How does a binder grip a largely helical surface where methionine, valine and cysteine side chains lie beside a cluster of carboxylates? It has to cover the nonpolar groups without leaving charged ones stripped of water and short of partners. Here that surface belongs to an HMA domain-containing protein from Candidatus Woesebacteria, and the binder is a nanobody. Every structure and outcome below is a computed prediction, not an assay result.

Target sequence: MAIFSKNLETKKTTFQIQGMHCVSCAMCIDGCLEDTPGVIKAETIFSKSLTIVSYNPKQLTTEKVKEIIEKVGYHVTSTLDSSS

Starting nanobody: EVQLQASGGGLVQAGGSLRLSCAASRSISDFAVNGWYRQAPGKQRELVASINSRGKTYYPDSVKGRFAISRDNAENTVYLQMNSLKPEDTAVYYCNTHAAGGRQFWGQGTQVTVSS

Structure prediction before any mutation:
């Protein structure tokens, strides 16, 4: 079943992040998220203070992903789900 | 705690190359981001290269295409390869690292001087 069905079960959520003023801090968010089991890709857009995360919703909830971002040291002000 | 030691600085002619090394006292795989900064006299410290645990890199436009950051996890060392050096690259270069949770650690600087 395996490889072909895995890509059909991804969830993409955009997180608005308060006070992102450091490129290295944006890179920390991406690294910490991508090291988390169940996260497929993380992309933090420093200029817009947004983090876009693709993850397996069977392994991670949106709330858990938010918690990981906040452990880096930032506050998430809003979320927008974008299922595909 | 972590100790960071930057080395490899020196005097080089414009157009030349240098490679800086940043040796860590513990495994660099424990850090979320490793970076290089520089500070010229009378100027603010600026980021010149970063690399995260997944190998993603960032460079400001002033050095993009000329500088390359890399990691060697087996040697616990982060490198900055600097090519096509210009006199305006003259500065003290510092390495730093971000731990998960936002703590930063800084090395002592190494002087890079680029003559025309």

Numbering runs sequentially along each chain rather than by an antibody scheme. Each round makes substitutions in the template, the best nanobody so far.

Problem: The starting nanobody has no reliable placement on the target, so the partners of its CDR2 residue R54 are unknown. What does R54F do?

Solution: It is predicted to destabilize the complex. The placement stays uncertain, so no contact explains the loss, and R54 remains.

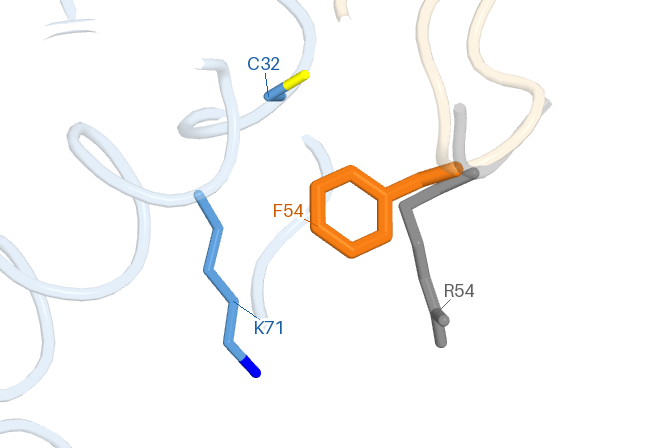
R54F near target C32 and K71, with the old side chain gray, the new one orange and target residues blue. Throughout, dashed lines are the polar contacts of just the one model drawn; the discussion ignores those that don't recur across predictions.

Problem: H98, in CDR3, likewise has no assignable partners. How does H98Q fare?

Solution: This substitution is predicted to stabilize the complex and enters the template. The nanobody now has a defined position, with Q98 hydrogen bonding to target S24. A flexible amide may reach that hydroxyl more easily than a ring can.

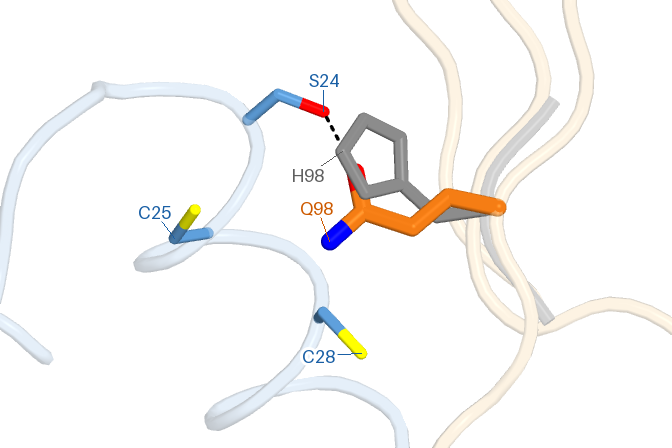
H98Q with target S24, C25 and C28.

Problem: In CDR2, N52 rests on target M27 and hydrogen bonds to its backbone, while S53 hydrogen bonds to target D35. In CDR3, A100 grazes target C28, C32 and V72. What follows from N52T, S53N and A100Y together?

Solution: They are predicted to stabilize the complex greatly, and all three carry forward. T52 lies against target G31 and hydrogen bonds to target E34. N53 and Y100 both touch and hydrogen bond to target D35, and Y100 also covers target C32.

Elsewhere, binder A32 shifts from target C28 to G31 and C32, and framework L47 meets target S24 as binder Q98 loses its bond there. Better pairing of the carboxylates and broader packing probably both help, though no single substitution can be credited.

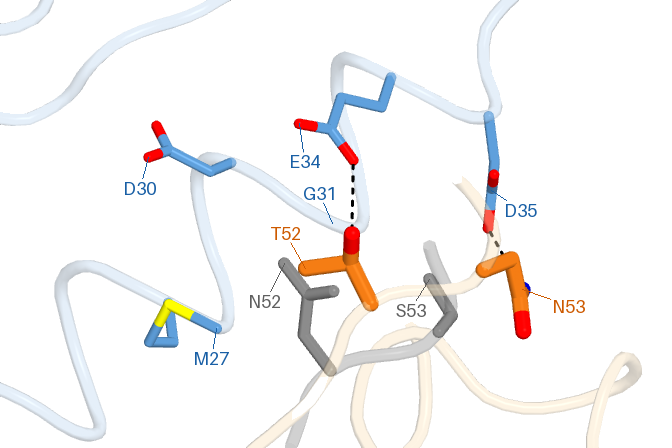
N52T and S53N with target M27, G31, E34 and D35.

Problem: Binder R54 now lies along target E34 and hydrogen bonds to the backbone of target E34, V39 and I40. What is the effect of R54T?

Solution: It is predicted to destabilize the complex severely, leaving no dependable binding geometry. Threonine is presumably too short, with too few donors, to replace a guanidinium group that serves several backbone carbonyls.

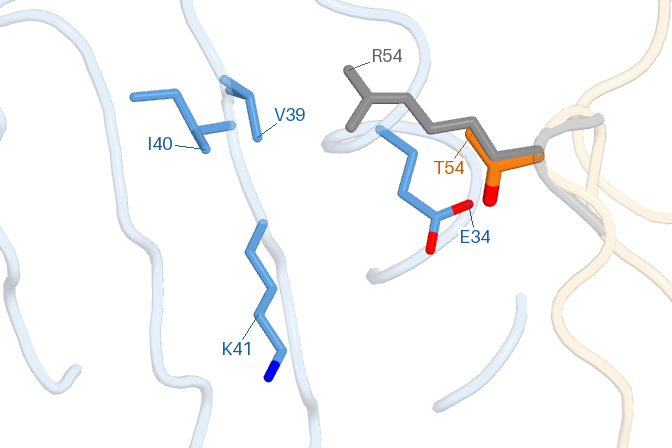
R54T, overlaid on the template's pose, with target E34, V39 and I40.

Problem: K56, in CDR2, lies against target M27, forms salt bridges with target D30 and E34, and hydrogen bonds to the backbone of target A42. What does K56V do?

Solution: Valine is predicted to destabilize the complex greatly, and the nanobody's position becomes uncertain. Lysine seems suited to this mixed surface because its hydrocarbon stem meets methionine while its charged tip meets the acids. Valine has neither the reach nor the charge.

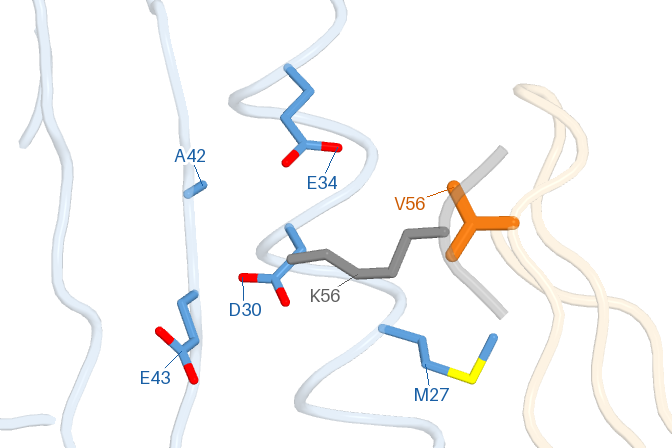
K56V with target M27, D30, E34 and A42.

Problem: Binder R54 bonds to the target backbone, and Y58, also in CDR2, covers target V23 and M27. How do R54K and Y58H fare together?

Solution: The pair is predicted to destabilize the complex sharply, with no credible placement. Lysine keeps the charge but lacks arginine's spread of donors, and histidine offers less nonpolar surface than tyrosine. Either could be responsible.

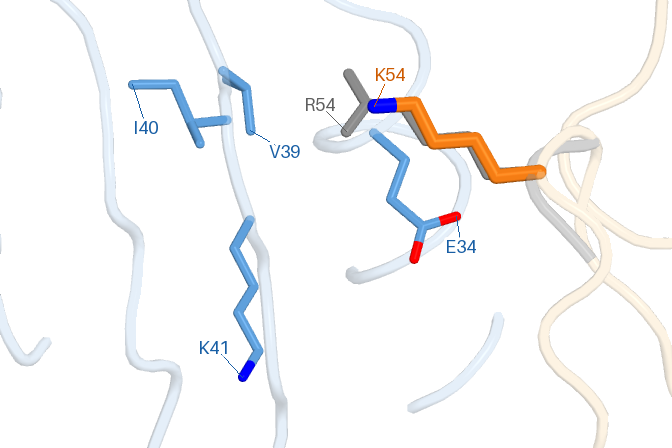
R54K, overlaid on the template's pose, with target E34, V39 and I40.

Problem: V33, in CDR1, sits against target M27 and C28, while T57, in CDR2, only brushes that methionine. What comes of V33M with T57V?

Solution: These substitutions are predicted to destabilize the complex greatly, and no trustworthy arrangement emerges. The longer methionine may crowd the target helix, although losing the threonine hydroxyl could also matter.

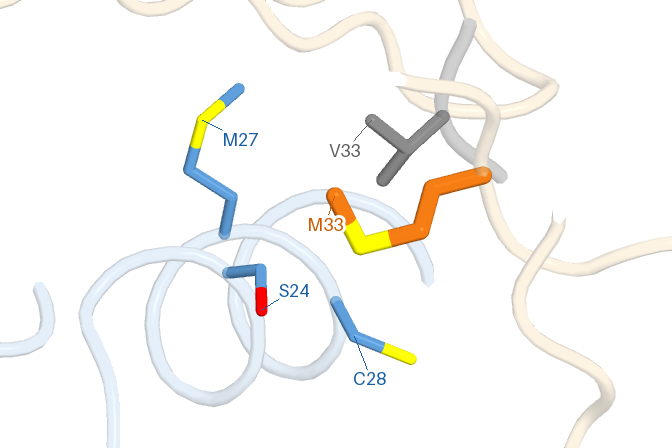
V33M with target S24, M27 and C28.

Problem: V33I adds a single carbon to the binder valine that meets target M27 and C28. What does it do alone?

Solution: Even this is predicted to destabilize the complex severely, leaving the docking unresolved. Together with the previous round, it suggests a tight space that accepts valine but little more.

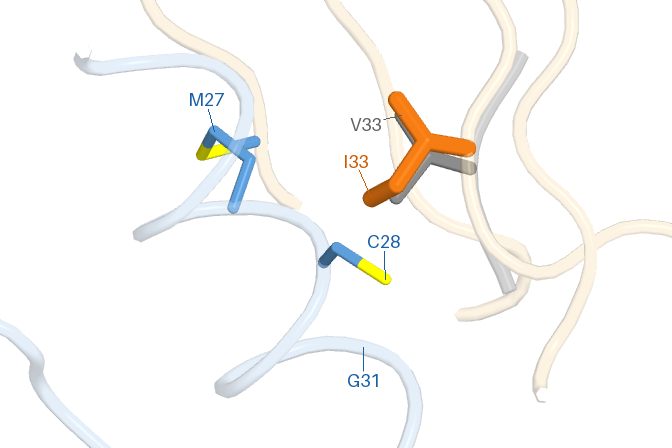
V33I with target M27, C28 and G31.

Problem: G101, in CDR3, makes glancing contact with target K71 and V72. How does G101S compare?

Solution: Predicted stability is essentially unchanged, and the template stays. Serine skims the same residues, probably too small to add useful contact.

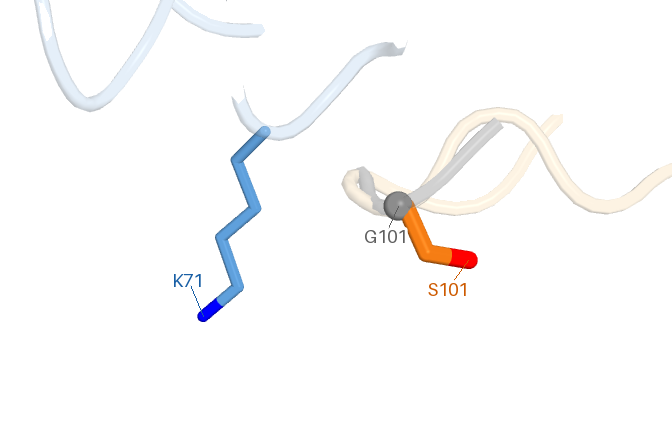
G101S with target K71.

Problem: What happens when G101Y puts an aromatic ring on that same binder position, at the edge of target K71 and V72?

Solution: The complex is predicted to be about as stable as before, so the template keeps glycine. Y101 settles against target C32, K71 and V72, but binder A32 loses its packing with target C32, and binder V33 with target C28. The gains and losses may cancel.

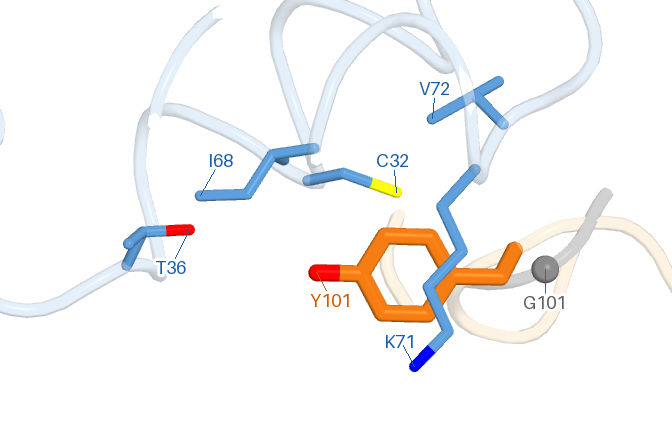
G101Y with target C32, K71 and V72.

Problem: Binder K56 engages target M27, D30, E34 and A42. What results from exchanging one cation for another through K56R?

Solution: Arginine is predicted to destabilize the complex. It makes only faint contact with those residues, without the salt bridges or backbone bond. The site apparently selects for lysine's length and compact tip as well as its charge.

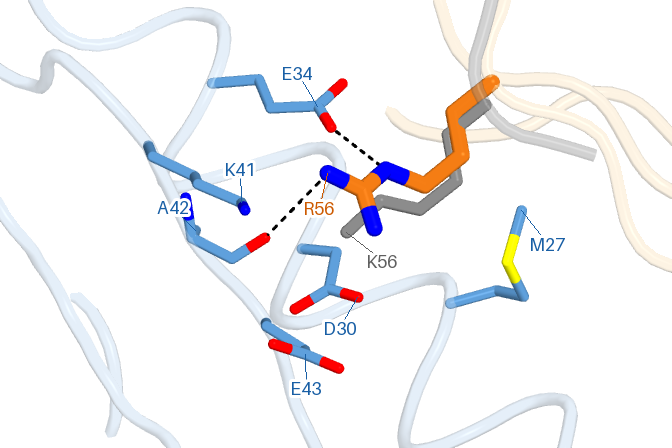
K56R with target M27, D30, E34 and A42.

Problem: In CDR3, A99 lightly touches target C28, and G101 skims target K71 and V72. What do A99D and G101Y do together?

Solution: They are predicted to stabilize the complex, and both join the template. Y101 leans on target K71, while D99 merely grazes target C32. Since G101Y alone is neutral, D99 seems to contribute, by itself or in concert with the tyrosine, but its contacts do not show how.

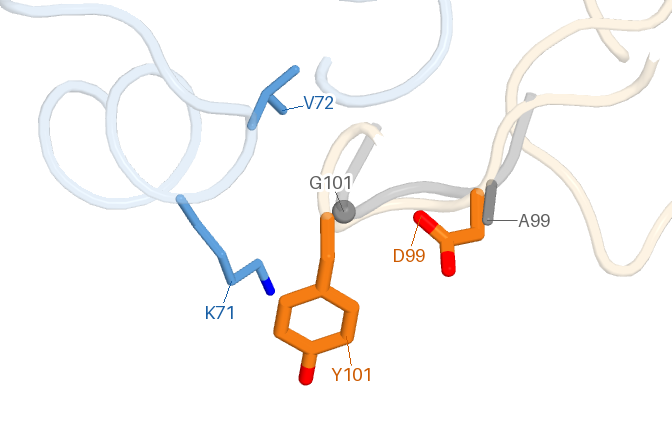
G101Y and A99D with target K71 and V72.

Problem: Binder Y100 covers target C32 and D35 and hydrogen bonds to the latter. What does removing its hydroxyl through Y100F do?

Solution: The removal is predicted to destabilize the complex. Phenylalanine preserves the packing but loses the hydrogen bond, which points to a real contribution from pairing the hydroxyl with the carboxylate.

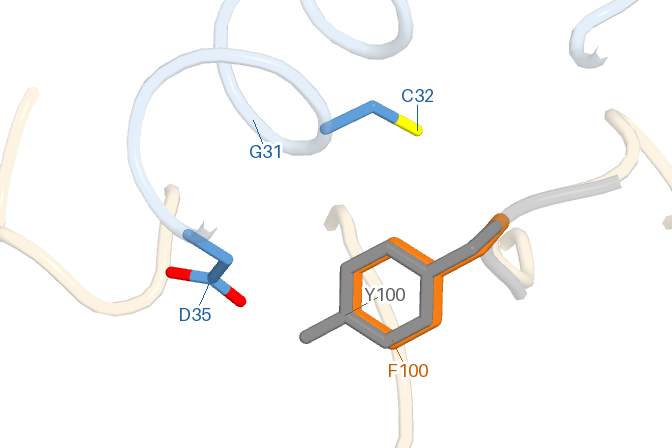
Y100F with target G31, C32 and D35.

Problem: I51, in CDR2, scarcely reaches target M27. How does I51N fare alongside Y100F, which alters the tyrosine bonded to target D35?

Solution: This combination is also predicted to destabilize the complex. N51 stays marginal, and F100 again packs without bonding. The missing hydroxyl could account for the result, with no sign of rescue by asparagine.

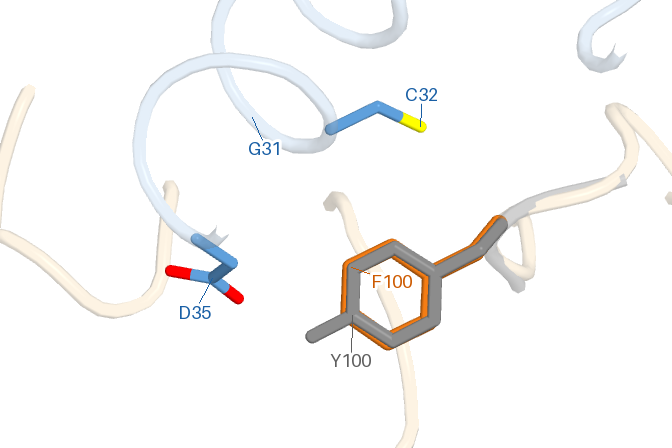
Y100F beside target G31, C32 and D35.

Problem: Binder K56 bridges target D30 and E34, whereas binder D99 just brushes target C32. What follows from K56G with D99P?

Solution: Together they are predicted to destabilize the complex greatly, and the nanobody can no longer be placed reliably. Losing lysine is a likely cause, given the other rounds at that position, though proline may also distort CDR3.

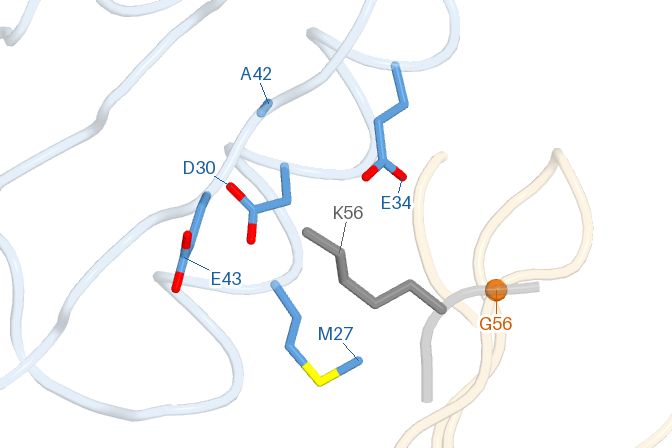
K56G with target M27, D30, E34 and A42.

Problem: Binder Y100 rests on target C32 and bonds to target D35, and binder Y101 leans on target K71. What do Y100M and Y101D do?

Solution: They are predicted to destabilize the complex heavily, even though D101 gains a salt bridge to target K71. M100 still touches target C32 and D35 but makes no hydrogen bond. One ion pair probably cannot repay the loss of that bond and both rings, although the two effects are not separated.

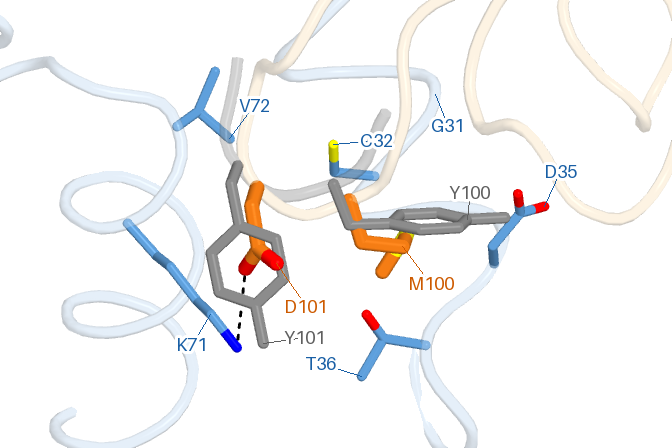
Y100M and Y101D with target C32, D35 and K71.

Problem: In the template, R54 bonds to the target backbone, K56 pairs with target D30 and E34, and Y101 meets target K71. What is the result of R54H, K56M and Y101G?

Solution: The trio is predicted to destabilize the complex greatly, with no settled binding mode. Removing both cations from this acidic patch is a plausible cause, but the individual shares are unknown.

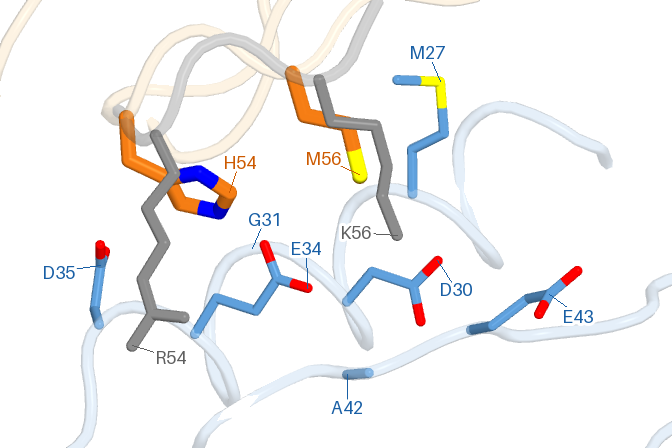
R54H and K56M with target M27, D30, E34 and A42.

Problem: S50, in CDR2, hardly contacts target M27, while binder R54 reaches the backbone of target E34, V39 and I40. How do S50Y and R54N fare?

Solution: They are predicted to destabilize the complex severely, and its geometry becomes uncertain. Asparagine likely falls short of the carbonyls that arginine reaches, and tyrosine may add crowding. The template stands.

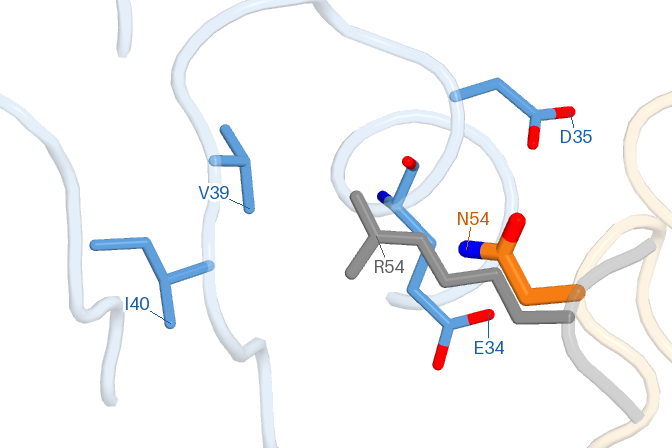
R54N, overlaid on the template's pose, with target E34, D35, V39 and I40.

The best design carries N52T, S53N, H98Q, A99D, A100Y and G101Y. Its predicted complex is well defined and far more stable than that of the starting nanobody.

Final nanobody: EVQLQASGGGLVQAGGSLRLSCAASRSISDFAVNGWYRQAPGKQRELVASITNRGKTYYPDSVKGRFAISRDNAENTVYLQMNSLKPEDTAVYYCNTQDYYGRQFWGQGTQVTVSS

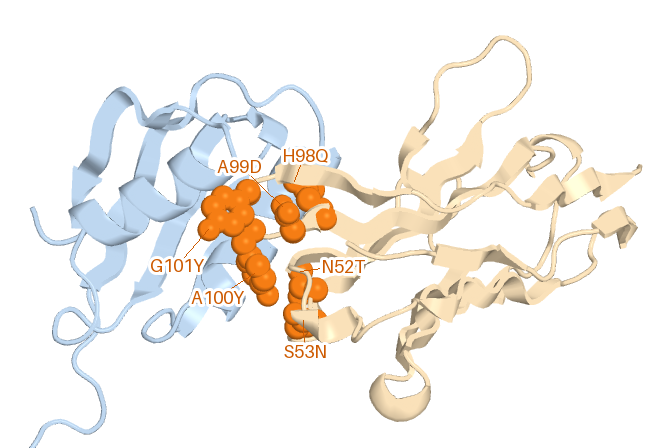
The final complex, with the target pale blue, the binder pale orange and side chains that differ from the start as orange spheres.

The predictions favor a binder that surrounds the target's acidic patch with well-placed donors. In CDR2, that means arginine at 54 for the target backbone, lysine at 56 for target D30 and E34, and small polar residues, T52 and N53, for target E34 and D35. In CDR3, position 100 does best with tyrosine, whose ring covers target C32 while its hydroxyl bonds to target D35.

Close packing completes the modelled interface: binder A32, V33, L47, Y58 and Q98 line the target helix from V23 to C32. Binder position 101 is more tolerant, with tyrosine favored in the company of D99. The predictions argue against enlarging V33, removing the hydroxyl of Y100, or replacing R54 or K56, and they warn that keeping a side chain's charge does not ensure keeping its contacts.